Designing a minibinder for a Gigaspora margarita BTB/POZ protein

The surface this binder covers is made of a strand near the start of the target chain, helices toward its far end, and the loop that follows them. The target is BTB/POZ domain-containing protein 19-like from Gigaspora margarita, and the sequence used here may be just one domain of it.

The target sequence is: MYCIHLFTYSSFLLTKMNNEPIQKFLNLPESSKDYDVKIKVGEKSNIKEFKVHYKILTAKSDYFKAALSSRWARRENGFIIFDKPNISPPVFEVLIKYIYTGTFSNNNEVSLFDIFNAADEIGLFEICQQVKKLLRNEALGYFRQVILNLDLSTSTSTL

The starting design, a minibinder of 64 residues, is: MDFEKLEVKIKIENGKLIVIVPLYDKDDVTTLKIEYEFINGNSDELKRVKESAIDKFEKYLEKQ

Here is the predicted structure of the unmutated complex.
Amino acid sequence: MYCIHLFTYSSFLLTKMNNEPIQKFLNLPESSKDYDVKIKVGEKSNIKEFKVHYKILTAKSDYFKAALSSRWARRENGFIIFDKPNISPPVFEVLIKYIYTGTFSNNNEVSLFDIFNAADEIGLFEICQQVKKLLRNEALGYFRQVILNLDLSTSTSTL
Amino acid sequence: MDFEKLEVKIKIENGKLIVIVPLYDKDDVTTLKIEYEFINGNSDELKRVKESAIDKFEKYLEKQ
Repeated sequence: MYCIHLFTYSSFLLTKMNNEPIQKFLNLPESSKDYDVKIKVGEKSNIKEFKVHYKILTAKSDYFKAALSSRWARRENGFIIFDKPNISPPVFEVLIKYIYTGTFSNNNEVSLFDIFNAADEIGLFEICQQVKKLLRNEALGYFRQVILNLDLSTSTSTL
Repeated sequence: MDFEKLEVKIKIENGKLIVIVPLYDKDDVTTLKIEYEFINGNSDELKRVKESAIDKFEKYLEKQ
């Protein structure tokens, strides 16, 4: 019962918000009406536009502070327009969720290397450190498995 | 850097435990090689060597 209600409500908000991620639902609908930046990410058939807030982006990212505060920044109808085609929509969705909520989680649908590279480019230092830690833990976990299996397989086979 | 394709090779040679980890960065390959004197090979010695190898690898990763 409870899950069905949340699914229906979430589906309605997603449709109303025009490809806006569930992140906008968490940030309340009225905050979406005062957005002043449009960021287009991705290339060709995999392009997505994010409607976001200048104050939030520039507070969290020195890259966006420099890029969006420039007198040369492109402006249309009172919006700042910024293209970042080298970042894919799924990667940018992870980054924008972090910028707005302060939390990072990866459900294994997006490459940790892609997240790291994009976060490093836009100056999200803390998420870079968190991704490095995840990558180290995965490498260490694999190494530990190989070492422990050596005990069981190689020692007995030699004798 | 492509840690998702991390490959670890381990061999025992001339009383040494040798751990070889090829690390790929773009088109370059850097090899991490860790060697231990592994003489007599009793279960306690083997256990300590393995724990040391895990600790050294962890510390190497922290520097990256």

Each variant is made from the best design so far, called the working design, and compared with it. All the structures and outcomes are predictions from a model, and none has been checked by experiment. At the outset, the binder cannot be placed on the target with any confidence.

What happens when the binder's second strand takes the edit leucine 23 to phenylalanine? Predicted binding stays about the same. The aromatic ring offers more nonpolar surface than leucine, but it finds no consistent partner on the target. The starting sequence remains the working design.

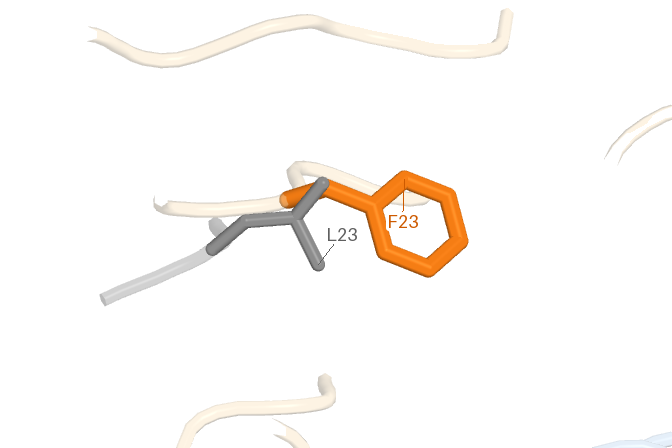
Leucine 23 to phenylalanine, with the old side chain gray and the new one orange; target residues, blue in these close-ups, are too distant to appear here. The close-ups each come from a single predicted structure, whose polar contacts are dashed; the text goes by what most predictions agree on, which may be fewer bonds.

What about glutamate 4 to aspartate, in the binder's first strand? Predicted affinity is again essentially unchanged. The edit keeps the negative charge and shortens the side chain by one carbon, and the binder's position is uncertain both before and after.

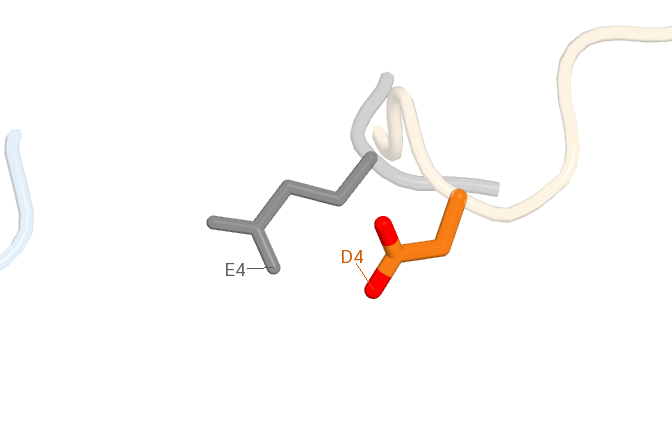
Overlay of glutamate 4 to aspartate, with no target residue near enough to draw.

How does the binder's helix respond to lysine 50 to tyrosine together with phenylalanine 57 to valine? The variant is a poorer predicted binder. One edit trades a charge for a ring, and the other a ring for a small branched side chain. Neither design has a reliable placement, so contacts cannot explain the difference.

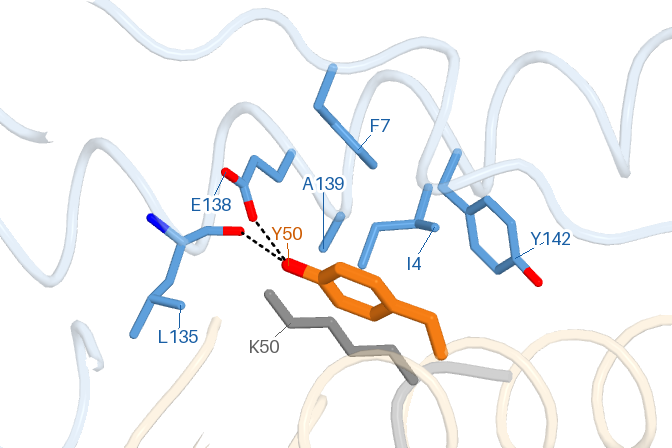
Overlay of lysine 50 to tyrosine, with target residues including Phe7, Leu135 and Tyr142.

Does asparagine 40 to phenylalanine, in a binder loop, make a difference? Predicted binding is stronger, and this variant becomes the working design. The binder now has a defined position on the target, in which its Phe40 just grazes the target's Leu152. A nonpolar ring plausibly suits a leucine neighbor better than a polar amide does, though so light a contact hardly explains the whole gain.

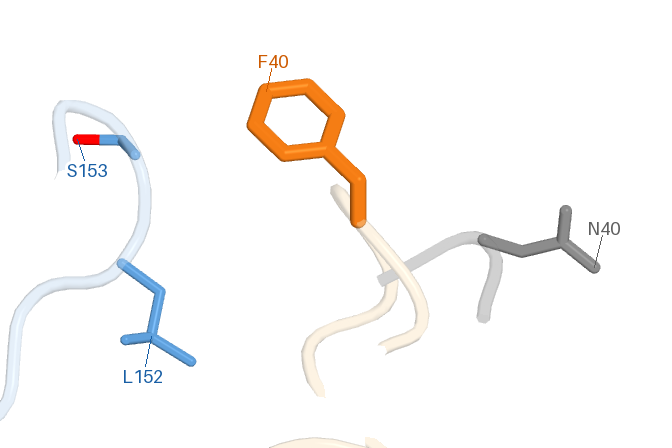
Overlay of asparagine 40 to phenylalanine, with the target's Leu152 and Ser153.

With Phe40 in the binder, what does valine 8 to glutamine do in the first strand? Predicted affinity falls sharply. The binder's Val8 rests against Tyr142, Phe143 and Val146 on a target helix, and with glutamine there the complex is no longer well defined. The likely problem is that an amide needs hydrogen-bond partners, which this largely nonpolar patch is ill equipped to supply.

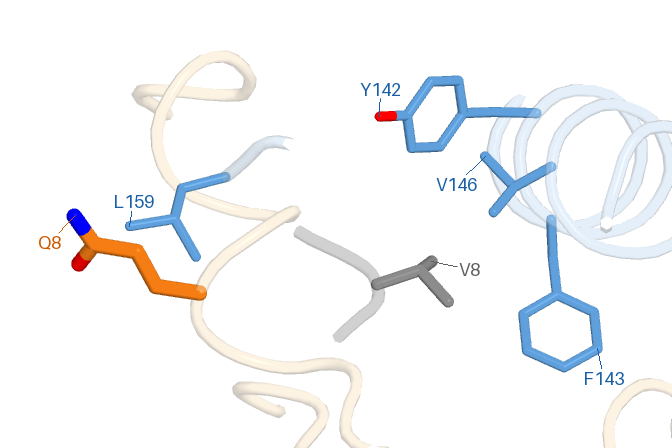
Overlay of valine 8 to glutamine, with the target's Tyr142, Phe143 and Val146.

What follows from isoleucine 54 to glutamine and phenylalanine 57 to leucine, both in the binder's helix? The pair is computed to be strongly unfavorable. In the working design, Ile54 lies against the target's Phe143, Arg144, Ile147 and Leu148, while Phe57 covers the target's Ala139, Leu140 and Phe143. The variant has no dependable placement. Adding polarity to this greasy face could be responsible, as could removing the ring, and the two effects cannot be separated.

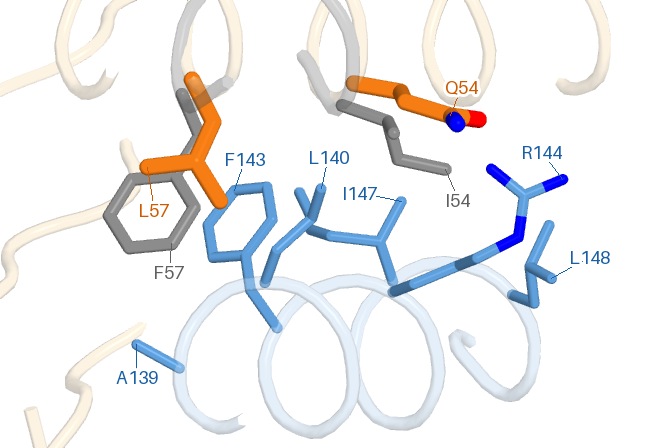
Overlay of isoleucine 54 to glutamine and phenylalanine 57 to leucine, with target residues including Leu140, Phe143 and Ile147.

And if phenylalanine 57 to leucine comes with isoleucine 10 to arginine, in the first strand? Predicted binding is much weaker. The binder's Ile10 had been in contact with the target's Leu150, a nonpolar partner that seems ill suited to a long, charged side chain, and the binder's position now becomes uncertain. Both variants carrying Leu57 fare badly, but neither tests it alone.

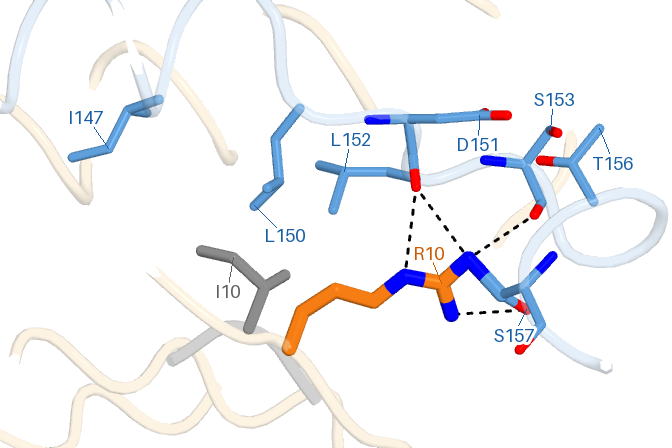
Isoleucine 10 to arginine, with target residues including Ile147, Leu150, Asp151 and Leu152.

How does glutamate 58 to tryptophan fare in the binder's helix? Predicted affinity falls. Both side chains lean on the target's Leu140, so the large ring gains no new partner while the negative charge is given up. The contacts leave the loss unexplained, but extra hydrophobic bulk is evidently no guarantee of improvement.

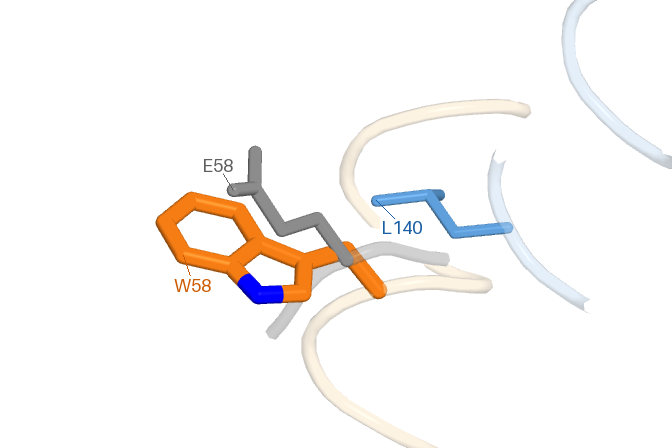
Glutamate 58 to tryptophan, with the target's Leu140.

Back in the first strand, what is the effect of leucine 6 to tyrosine? This variant is a far poorer predicted binder. The binder's Leu6 fits against the target's Ala139 and Tyr142, whereas the tyrosine version cannot be placed reliably. A longer, rigid ring tipped with a hydroxyl may not fit the space that leucine fills.

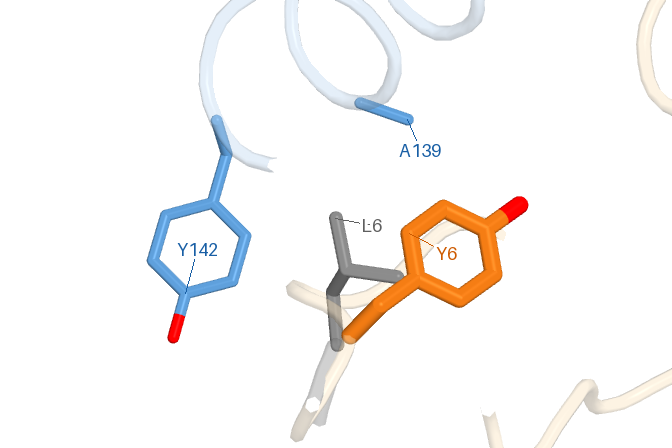
Leucine 6 to tyrosine, with the target's Ala139 and Tyr142.

What does phenylalanine 38 to leucine do in a binder loop? Predicted binding is about level. Neither side chain keeps up a contact with the target. The binder does shift, bringing its Ile12 against the target's Leu152 and its Leu17 against the target's Leu150, but with no clear net benefit. The working design keeps Phe38.

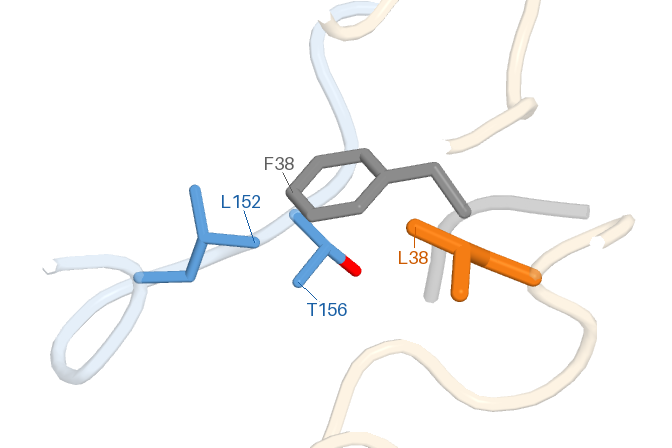
Phenylalanine 38 to leucine, with the target's Leu152 and Thr156.

What comes of combining valine 8 to tryptophan in the first strand with leucine 61 to tyrosine in the helix? Predicted affinity drops steeply. The binder's Val8 had been seated on the target's Tyr142, Phe143 and Val146, and its Leu61 on the target's Arg136 and Leu140. With bulky rings at both positions, no clear binding arrangement emerges. Crowding is a reasonable guess, and it could arise at either site.

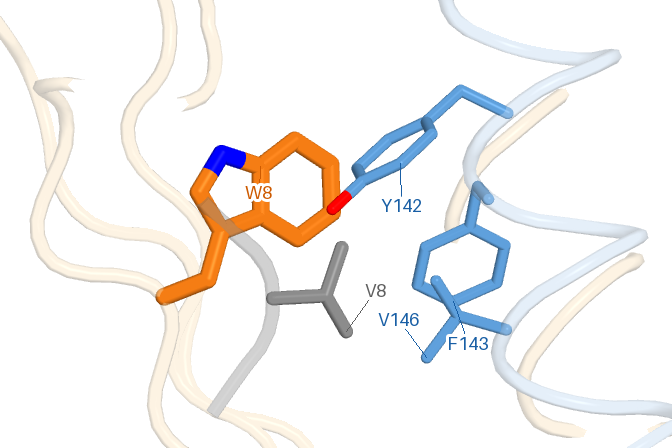
Overlay of valine 8 to tryptophan, with the target's Tyr142, Phe143 and Val146.

How about leucine 17 to proline in the second strand, along with isoleucine 54 to alanine in the helix? The combination is computed to be highly unfavorable. In the working design, Leu17 meets the target's Leu152 and Ile54 meets the patch around the target's Phe143 and Ile147, but the variant's placement is unresolved. Proline lacks the backbone hydrogen that strands use for pairing, and alanine could leave a gap where isoleucine sat. Either might account for the result.

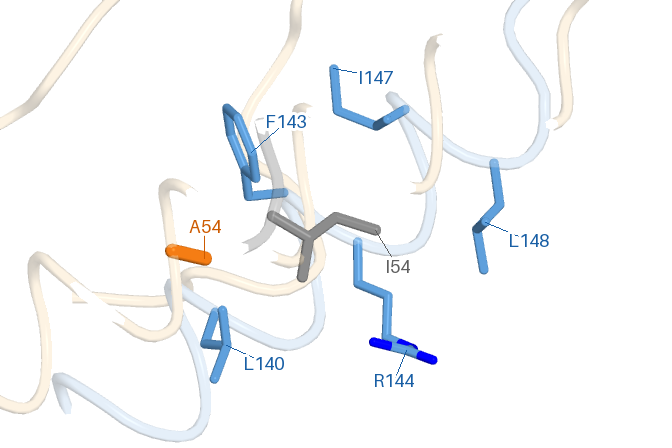
Overlay of isoleucine 54 to alanine, with the target's Phe143, Arg144, Ile147 and Leu148.

What if methionine 1 to leucine, at the binder's tip, accompanies leucine 46 to alanine in its helix? Predicted binding is far weaker. The binder's Met1 only brushes the target's Phe113, while its Leu46 presses on the target's Leu152. After the edits, the model cannot settle on a position for the binder. Trimming Leu46 removes nonpolar surface from the firmer of these contacts, although the paired edits leave the cause open.

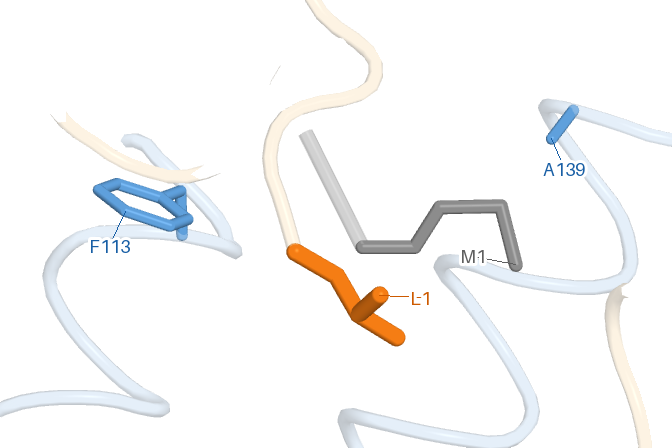
Methionine 1 to leucine, with the target's Phe113 and Ala139.

Where do leucine 6 to valine in the first strand and phenylalanine 40 to serine in the loop lead? They give a much poorer predicted binder, with no trustworthy placement. Valine may be too short to reach the target's Ala139 and Tyr142 as leucine does. Serine, meanwhile, restores a polar side chain at the position where phenylalanine had helped, beside the target's Leu152. Both could contribute.

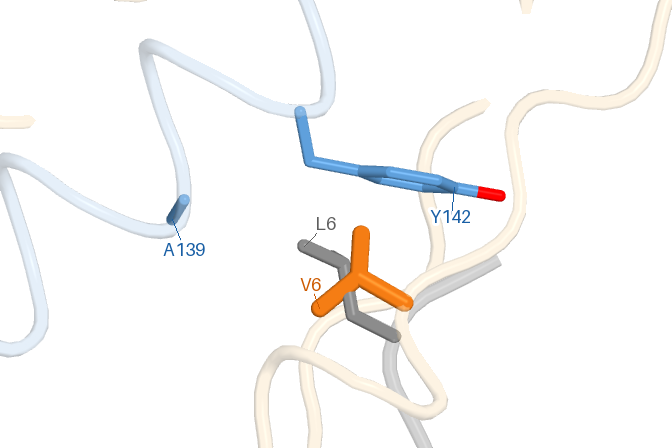
Overlay of leucine 6 to valine, with the target's Ala139 and Tyr142.

What does leucine 6 to aspartate do on its own? Predicted affinity falls a long way. The defined complex is lost, and with it the contact with the target's Ala139 and Tyr142. Burying a charge is generally costly, and together with the tyrosine variant this suggests that the site needs both leucine's nonpolar character and something close to its shape.

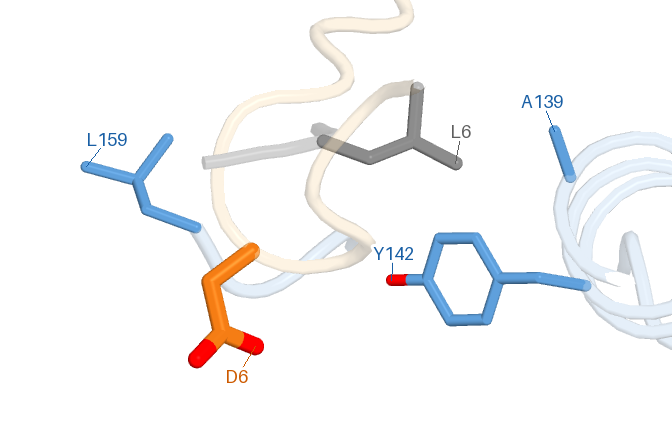
Overlay of leucine 6 to aspartate, with the target's Ala139, Tyr142 and Leu159.

How does the binder's loop take phenylalanine 40 to leucine? The edit is computed to be roughly neutral. Leu40 sits against the target's Leu152, which the ring had only skimmed, and the binder's Ile12 joins it there. Position 40 therefore seems to call for a hydrophobic side chain without requiring an aromatic one. The working design retains Phe40.

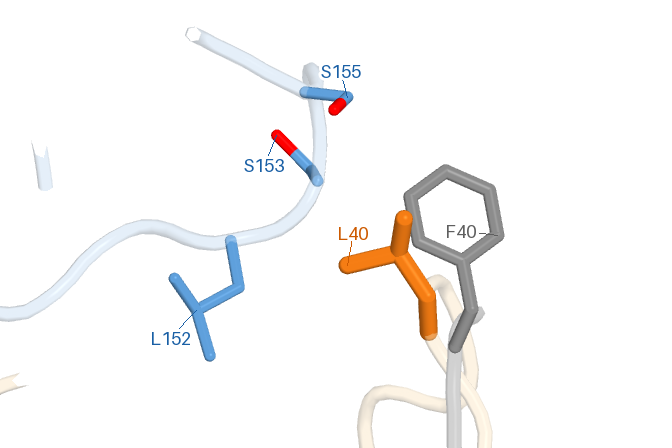
Phenylalanine 40 to leucine, with the target's Leu152, Ser153 and Ser155.

What happens with aspartate 2 to valine, in the binder's opening loop? Predicted affinity rises, and the edit joins Phe40 in the working design. Aspartate touched only the target's Phe113, whereas valine also reaches the target's Phe116, Lys132 and Leu135. This mostly greasy cluster probably accommodates a small nonpolar group more readily than a carboxylate. Elsewhere, the binder's Lys26 comes to rest on the target's Phe113, while its Phe3 and Val19 lose touch with the target's Leu135 and Ile147, respectively.

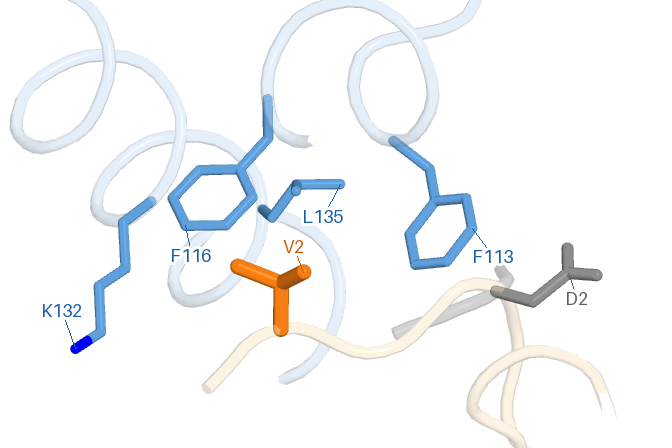
Overlay of aspartate 2 to valine, with the target's Phe113, Phe116, Lys132 and Leu135.

Does glycine 41 to lysine, in a binder loop, change anything? Predicted binding is weaker. Neither residue holds a contact with the target, yet the binder moves. Its Ile10 picks up the target's Phe143, Val146 and Ile147, but its Leu6 leaves the target's Ala139 and Tyr142, and its Val8 leaves Tyr142 as well. Glycine permits backbone angles that other residues resist, so the loop may need it to hold the binder in shape.

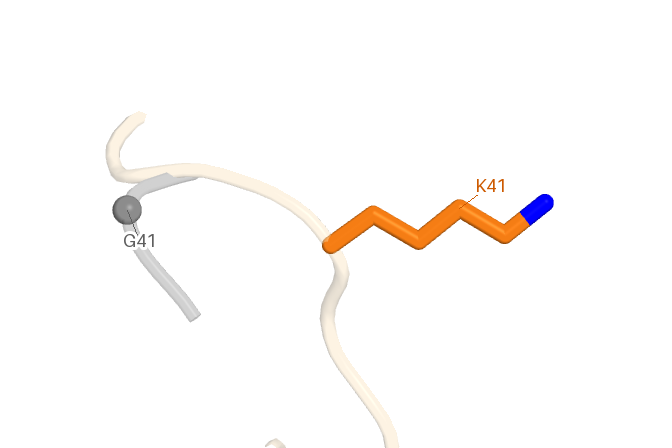
Overlay of glycine 41 to lysine, with no target residue near enough to draw.

What results from leucine 23 to phenylalanine in the second strand, now with glutamate 62 to aspartate near the end of the helix? The variant is a better predicted binder and becomes the working design. The binder's Glu62 made only glancing contact with the target's Arg136, but Asp62 forms a salt bridge with it. The binder also shifts, so that its Glu58 lies against the same arginine and pairs with its charge, and its Phe3 regains the target's Leu135. Position 23 still has no lasting target contact. The salt bridges are an appealing explanation, but Phe23 was tested alone only in the starting design, so the credit belongs to the pair.

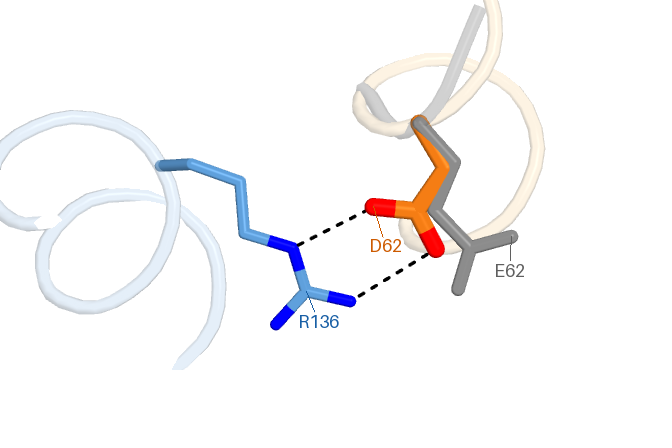
Overlay of glutamate 62 to aspartate, with the target's Arg136.

That variant is the best overall, and a far better predicted binder than the start, with a confidently modelled interface. It carries aspartate 2 to valine, leucine 23 to phenylalanine, asparagine 40 to phenylalanine and glutamate 62 to aspartate.

Its sequence is: MVFEKLEVKIKIENGKLIVIVPFYDKDDVTTLKIEYEFIFGNSDELKRVKESAIDKFEKYLDKQ

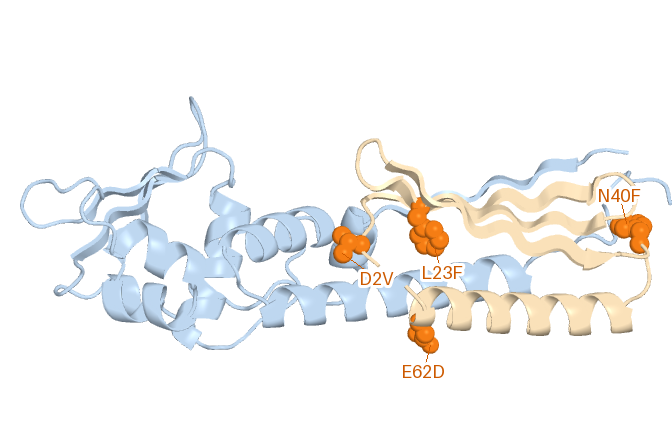
The whole final complex, with the target pale blue, the binder pale orange and the side chains that differ from the start as orange spheres.

For this target, the predictions favor a binder that pairs with the target's strand while covering the nonpolar face of its helix. The binder's Glu4, Leu6, Val8 and Ile10 make backbone hydrogen bonds with the target's Ser11, Tyr9, Phe7 and His5, respectively. Along that binder strand, the preferred side chains are aliphatic and moderate in size: leucine at 6 and valine at 8 around the target's Tyr142, and isoleucine at 10 against its Leu150. From the binder's helix, Ile54, Phe57 and Leu61 supply a hydrophobic face over the target's Leu140, Phe143 and Ile147. The evidence for these helix positions, and for position 10, comes from contacts and paired edits only.

Around that core, the predictions favor a small hydrophobic residue at binder position 2 for the target's Phe113 and Phe116, phenylalanine or leucine at 40 beside the target's Leu152, and glycine at 41. The best design also offers acidic side chains at 58 and 62 to the target's Arg136. What the predictions advise against is putting polar or charged groups into the nonpolar core, forcing large rings into places held by leucine or valine, trading the acid at 58 for bulk, and trimming the hydrophobic side chains that already meet the target.